Side-chain swaps in a minibinder against a Paucilactobacillus amidase

The target is an amidase from Paucilactobacillus, with the sequence: MNDVLIVVDVQKGLNEIPDFNHFLTRINHRIMSYRTVGKQVIFVQHNDKDMPLNSKSWEFADQLDITNADSVVSKTYPDSFLETNLESILRDNEYTNFEICGAQTEYCIDTTIRVGFHLGYQISVQHDLVGTLNNEIMTAEQINKHHEHIWQGRFAKVF

The starting minibinder is: MARKMSREEARRVMEEMARHFRKQLRYVSGELREEVLEQYKEIVRKGFIEEGLFEVSREEAEEFLRRLEEEARR

Backbone model:
Amino acid sequence: MNDVLIVVDVQKGLNEIPDFNHFLTRINHRIMSYRTVGKQVIFVQHNDKDMPLNSKSWEFADQLDITNADSVVSKTYPDSFLETNLESILRDNEYTNFEICGAQTEYCIDTTIRVGFHLGYQISVQHDLVGTLNNEIMTAEQINKHHEHIWQGRFAKVF
Amino acid sequence: MARKMSREEARRVMEEMARHFRKQLRYVSGELREEVLEQYKEIVRKGFIEEGLFEVSREEAEEFLRRLEEEARR
């Protein structure tokens, strides 16, 4: 396990991710695994013009195991560090590494991994804990596999 | 290595785990219910029984496992 788990953008606006409920069970399993060993979980919540603040699509997914005691980082860019308090939280707790999961693989997850790597963090990703939508070019499965392949050994440890 | 959690902390974690488990069961059926049950049992076995991360007895941990199984059958 890493020092902390970061759960990115598991929000209602992304509920069309293939097999969404099963994806949430895997994310919730990892969340609980961190909590049982006394490690922090940080939730990142995105808003922009396509997922407006305080809208239904902006809300965390109902199935997500988030509590009022958990830290929430609000962001408006794919980069979870940009104009947020995420790095302040990591530095204040003396975390040097983190695990990341959530959505979308090719946007917020990929951006946050590359920036976190640049900032000097050691990063882990569990296989099948990133999710996204099909697009006109690739299936969600292809996008996930492609990005896990890119990350492994260059930006993160995929396990 | 994480420090061993007190008995009070362990009970709080068990209560939270039970709440989250019941919530999960509202979203899953069939084989996925069994998968979720096994996920939570794995967490209990590793943390509470095998690694001894909490100040709880093996009997208390096994009783909690039985509670989760009963919740899944409802």

All structures and changes in binding described here are computed predictions, and none has been checked by measurement.

1. The first swap is Q39Y, in the binder's second helix, where Q39 rests against the target's H29. All told, the Q39Y variant is predicted to bind the target more weakly. It has no reliable modelled pose, so its contacts are unknown, but a rigid ring may fit less easily beside H29 than flexible glutamine does. The starting sequence remains the working design.

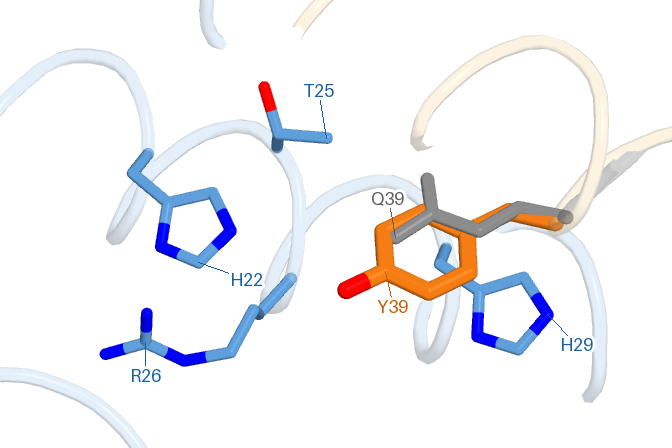
Q39Y near the target's H22, T25, R26 and H29, with the old side chain in gray, the new one in orange and target residues in blue. Throughout, dashed lines are the polar contacts of just the one model drawn; the text follows the consensus of the predictions, so the two can differ.

2. L32E puts a negative charge on the second helix, where leucine lies against the target's H22 and T25. Should the binder carry L32E, its affinity for the target is expected to fall. The variant cannot be placed on the target with confidence. Leucine probably shields these residues from water in a way that a carboxylate cannot, and it stays.

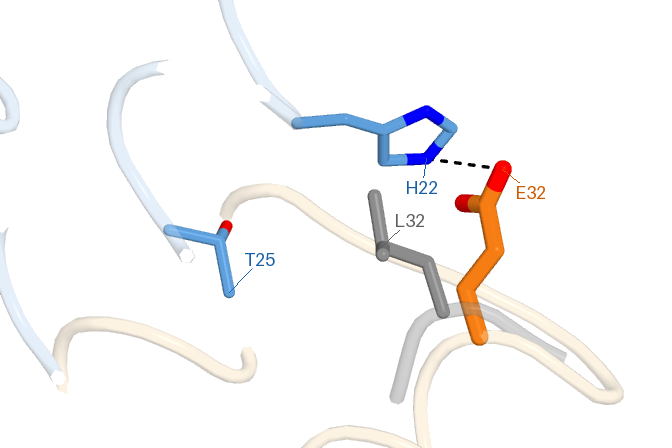
L32E beside the target's H22 and T25.

3. I43, farther along the same helix, nestles among the target's H29, M32 and T36. The binder is altered by I43D, and its predicted grip on the target is thereby loosened. No dependable pose emerges. Aspartate is short, charged and costly to strip of water, which likely makes it a poor neighbour for a methionine. I43 is kept.

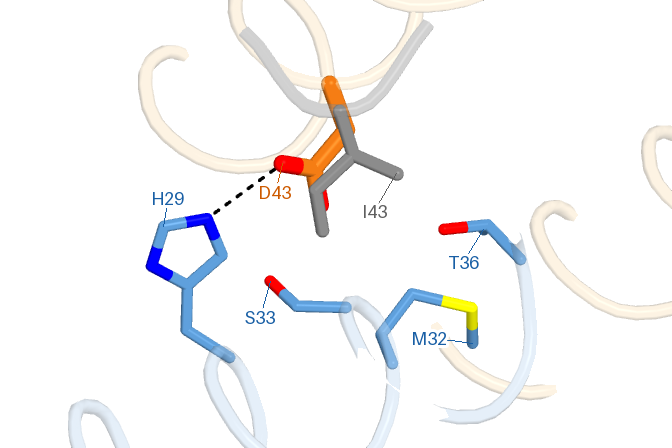
I43D with the target's H29, M32, S33 and T36.

4. E35H replaces a second-helix glutamate that touches the target's H22 and forms a hydrogen bond with it. All told, this variant is computed to bind more weakly, and it is dropped. Its position on the target is uncertain. Histidine can also form hydrogen bonds, but it may lack the reach or charge that suits glutamate to H22.

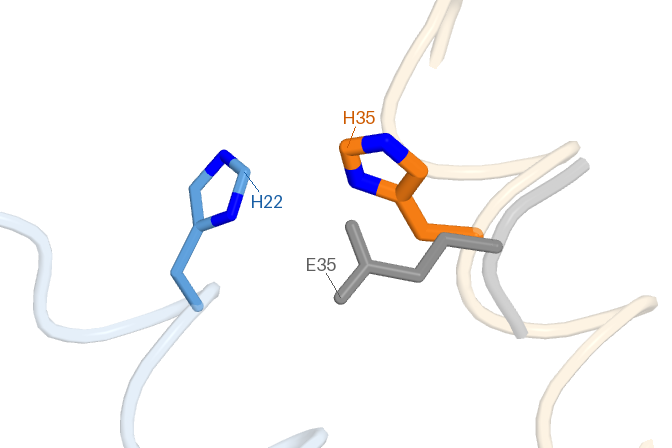
E35H next to the target's H22.

5. M5E changes a loop near the binder's N-terminus, where methionine only grazes the target's R35, T36 and G38. Should the binder carry M5E, its predicted affinity will hold about steady. E5 makes no lasting contact with the target, despite the nearby arginine. One side chain that contributes little has apparently replaced another, and the working design is unchanged.

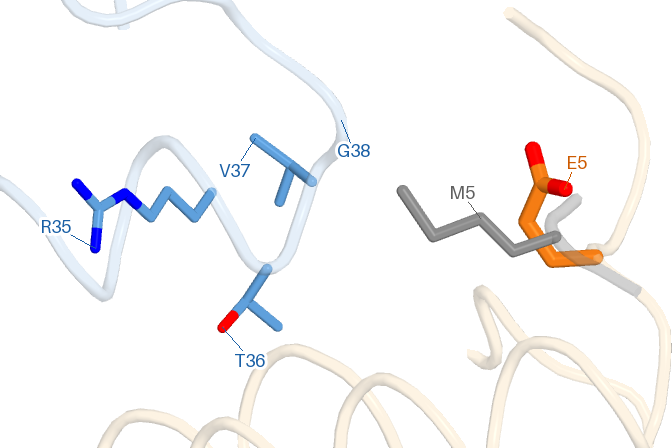
M5E near the target's R35, T36, V37 and G38.

6. Y40, in the second helix, makes only glancing contact with the target's M32 and D65. The swap Y40F removes its hydroxyl, and the binder's modelled grip loosens. The variant yields no trustworthy pose, and such faint contacts do not explain the loss. The hydroxyl may matter near D65 or within the binder itself, so tyrosine stays.

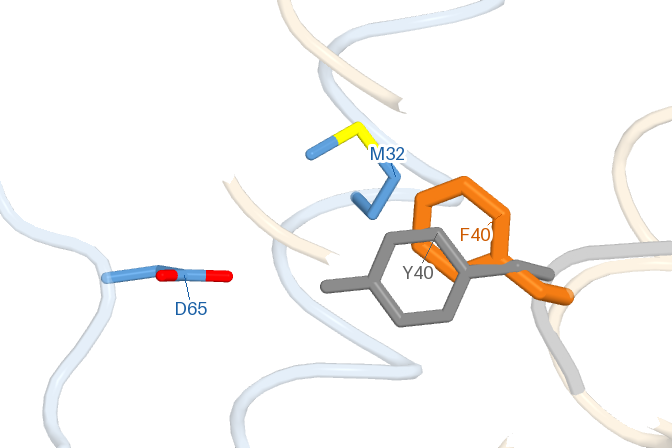
Y40F with the target's M32 and D65.

7. Q24H alters the first helix, where glutamine leans on the target's N28 and hydrogen-bonds to both N28 and Q63. All told, the Q24H variant is predicted to bind more weakly and is set aside. How it would sit is unclear. Glutamine's amide can donate and accept hydrogen bonds on a flexible arm, and a histidine ring probably cannot reach both partners as well.

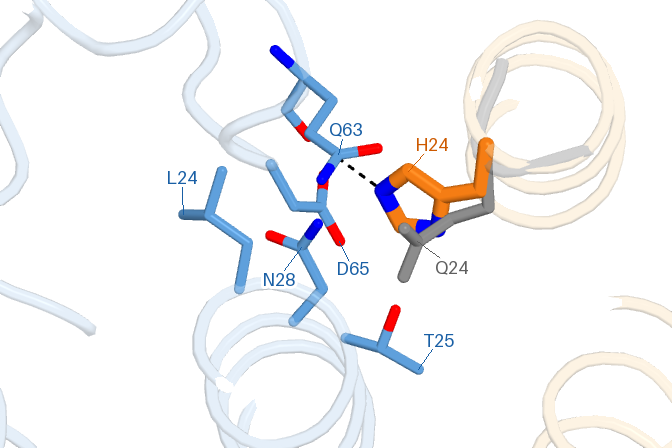
Q24H among the target's L24, T25, N28, Q63 and D65.

8. M17H swaps a first-helix methionine that lies against the target's M32. Should the binder carry M17H, its affinity is expected to fall. The prediction settles on no convincing pose. Two methionines can mould to each other in a nonpolar contact that a stiffer, more polar ring would likely disrupt. The working design keeps M17.

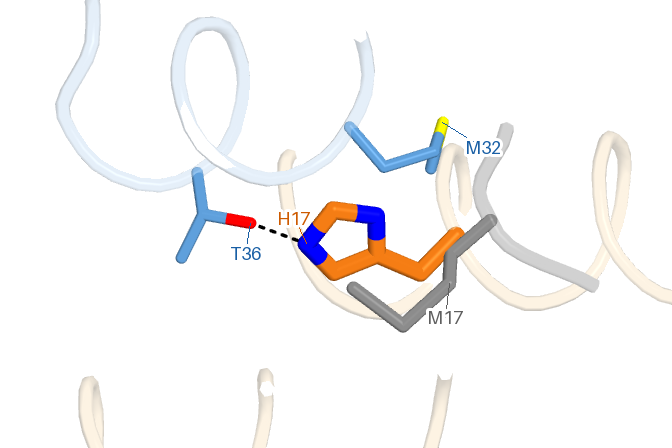
M17H beside the target's M32 and T36.

9. In the N-terminal loop, M5 brushes the target's R35, T36 and G38. The binder is altered by M5Y, and its predicted grip stays about as it was. Y5 does form hydrogen bonds to the backbone of the target's V37 and G38. At an exposed edge, these may merely replace equally good bonds to water. The swap is not carried forward.

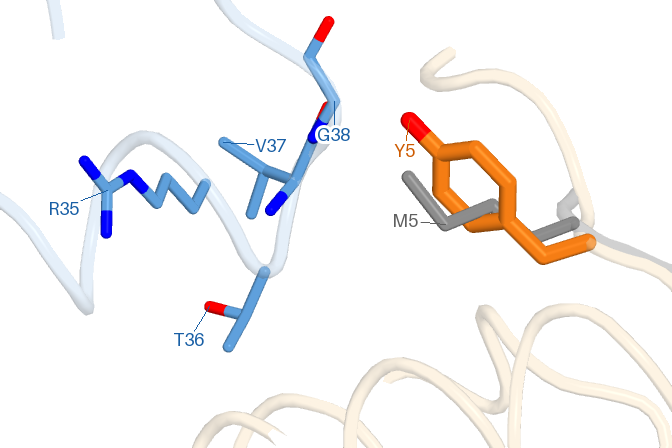
Y5 and M5 of the M5Y swap near the target's R35, T36, V37 and G38.

10. V36H replaces a small second-helix valine that sits against the target's T25. All told, the V36H variant is predicted to bind far more weakly. No credible pose is found for it. The helices probably approach too closely here to admit a larger, polar ring, and valine is retained.

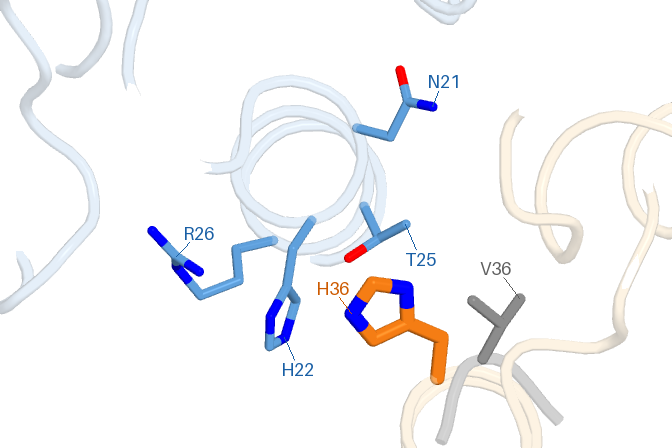
V36H, laid onto the earlier design's pose, with the target's N21, H22, T25 and R26.

11. V13Y enlarges a first-helix residue that only just reaches the target's T36. Should the binder carry V13Y, its computed affinity will fall. The resulting pose is too uncertain to read contacts from. A light contact need not mean spare room, and the bulky ring may crowd its neighbours. V13 stays.

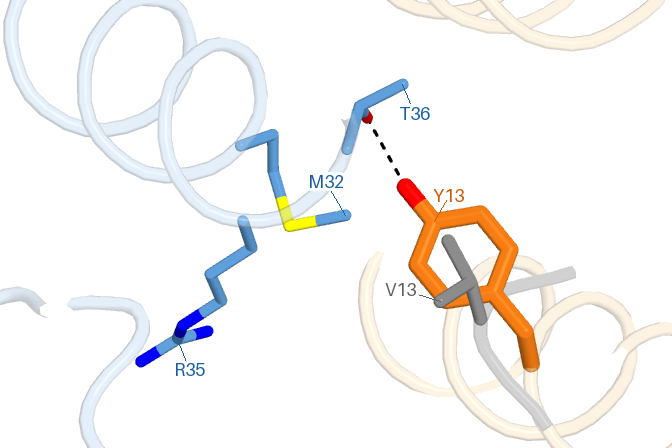
V13Y near the target's M32, R35 and T36.

12. M5R puts arginine in place of the loop methionine that skims the target's R35, T36 and G38. With this swap, the binder's predicted grip is greatly tightened. R5 hydrogen-bonds to the backbone of the target's R35 and T36, near the C-terminal end of a helix. Such ends expose carbonyl oxygens and carry a partial negative charge, which may explain why arginine helps where glutamate and tyrosine do not. This variant becomes the working design.

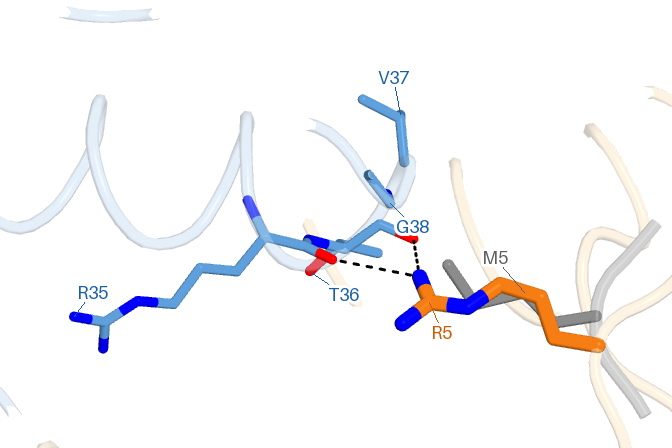
M5R with the target's R35, T36, V37 and G38.

13. H20R changes a first-helix histidine that touches the target's M32 and D65 and hydrogen-bonds to D65. All told, the H20R variant is predicted to bind far more strongly. R20 keeps both neighbours, forms a salt bridge with D65 and hydrogen-bonds to the backbone of the target's I66. These gains apparently outweigh the nearby positive charge of the target's R35.

   The binder's M17, L32 and Y40 also gain contacts with the target's T36, N21 and M32, respectively. Meanwhile, the binder's R5 loses its bond to the target's R35, and its K23 lets go of the target's D62 and Q63. The working design now carries M5R and H20R.

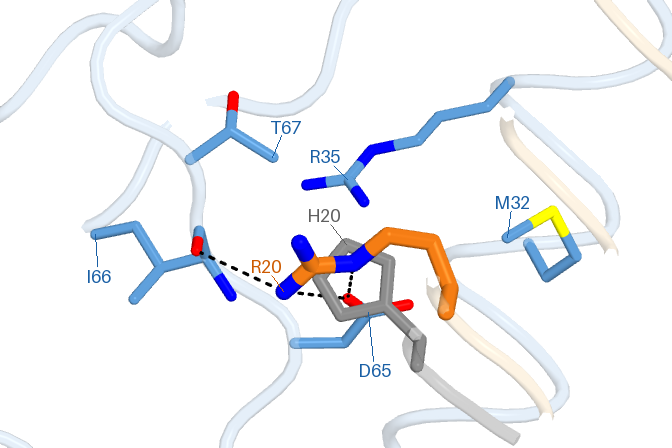
H20R among the target's M32, R35, D65, I66 and T67.

14. E42D shortens by one carbon a second-helix glutamate that hydrogen-bonds to the target's H29. Should the binder carry E42D, its affinity is expected to fall. D42 hardly reaches H29, which suggests that length matters even when charge is preserved. The binder's K23 and Y40 gain hydrogen bonds to the target, but its M17 and L32 lose their recently added contacts. E42 is kept.

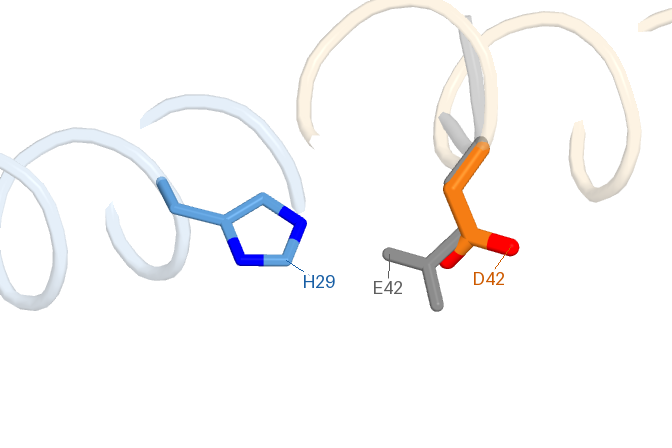
E42D next to the target's H29.

15. G47, late in the second helix, has no side chain and no persistent contact with the target. The binder is altered by G47F, and its modelled grip is thereby tightened. The ring settles against the target's M1, S33, T36 and V37, probably covering surface that glycine leaves bare. The binder's R5, V13 and Q39 gain contacts with the target's V37, T36 and H29, respectively, while its E35 lies less snugly on the target's H22. G47F joins the working design.

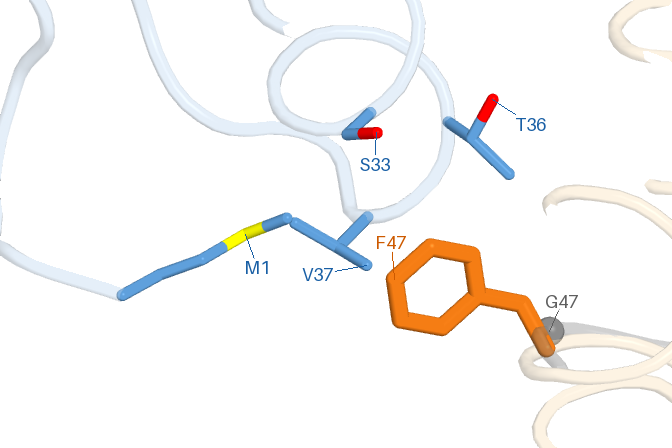
G47F with the target's M1, S33, T36 and V37.

16. L32E is now made in this working design, where the second-helix leucine touches the target's N21, H22 and T25. All told, the variant is predicted to bind more weakly. E32 keeps only a faint contact with H22. The binder's K23 regains contacts with the target's D62 to L64 loop, but its R5 and Y27 each lose one. As in variant 2, the likely cost is the loss of leucine's nonpolar cover, so L32 stays.

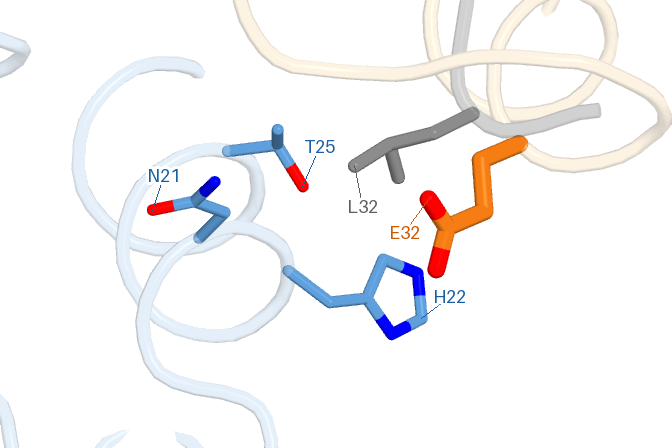
L32E beside the target's N21, H22 and T25.

17. V36L adds one carbon to the second-helix valine that rests on the target's T25. Should the binder carry V36L, its predicted affinity will fall. Although larger, L36 scarcely meets T25. Taken with the histidine result, this suggests that the site needs valine's compact shape and that being nonpolar is not enough. The swap is dropped.

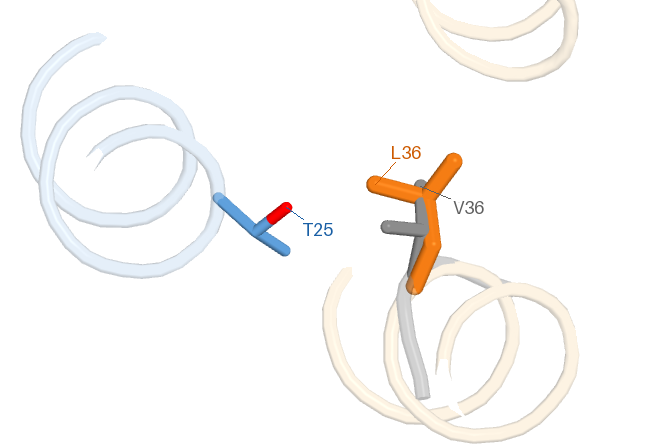
V36L next to the target's T25.

18. V13, in the first helix, now lies firmly against the target's T36. The binder is altered by V13Q, and its predicted grip is left about as it was. Q13 keeps that contact and adds a hydrogen bond to T36, while the binder's Q39 loses a backbone hydrogen bond to the target's H29. Flexible glutamine seems to fit where tyrosine did not, but brings no net gain, so V13 stays.

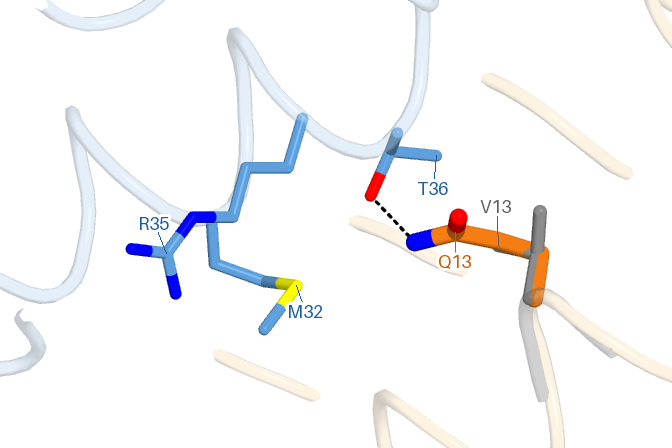
V13Q near the target's M32, R35 and T36.

The best design carries M5R, H20R and G47F. Its interface is modelled with confidence, and it is predicted to bind far more strongly than the starting design.

Its sequence is: MARKRSREEARRVMEEMARRFRKQLRYVSGELREEVLEQYKEIVRKFFIEEGLFEVSREEAEEFLRRLEEEARR

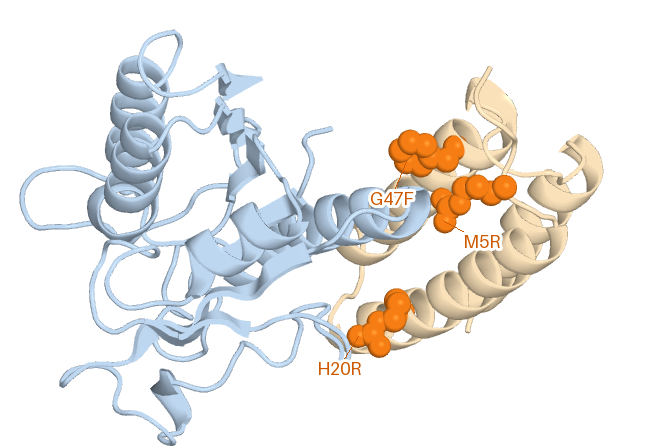
The final complex, with the target in pale blue, the binder in pale orange and the side chains that differ from the start as orange spheres.

Against this target, the predictions favor nonpolar side chains fitted along the helix that runs from its N21 to V37. On the binder, that means leucine at 32 over the target's N21, H22 and T25, and compact valine at 36 on T25. Methionine at 17, tyrosine at 40 and isoleucine at 43 gather around the target's M32, while phenylalanine at 47 covers the patch formed by its M1, S33, T36 and V37.

Around this core, the predictions favor polar side chains with enough reach. Arginine at binder position 5 meets the backbone at the end of the target helix, and arginine at 20 pairs with the target's D65. The binder's Q24 bridges the target's N28 and Q63, its E35 meets the target's H22, and its Q39 and E42 are the preferred residues near the target's H29. The binder's Y27 and L53 also touch the target but were not varied.

The predictions argue against negative charge at binder positions 32 and 43, histidine at 17, 24, 35 and 36, and tyrosine at 13 and 39. They also disfavor enlarging the binder's V36, shortening its E42 or removing the hydroxyl of its Y40. An extra hydrogen bond, as with M5Y or V13Q, does not by itself guarantee a predicted gain.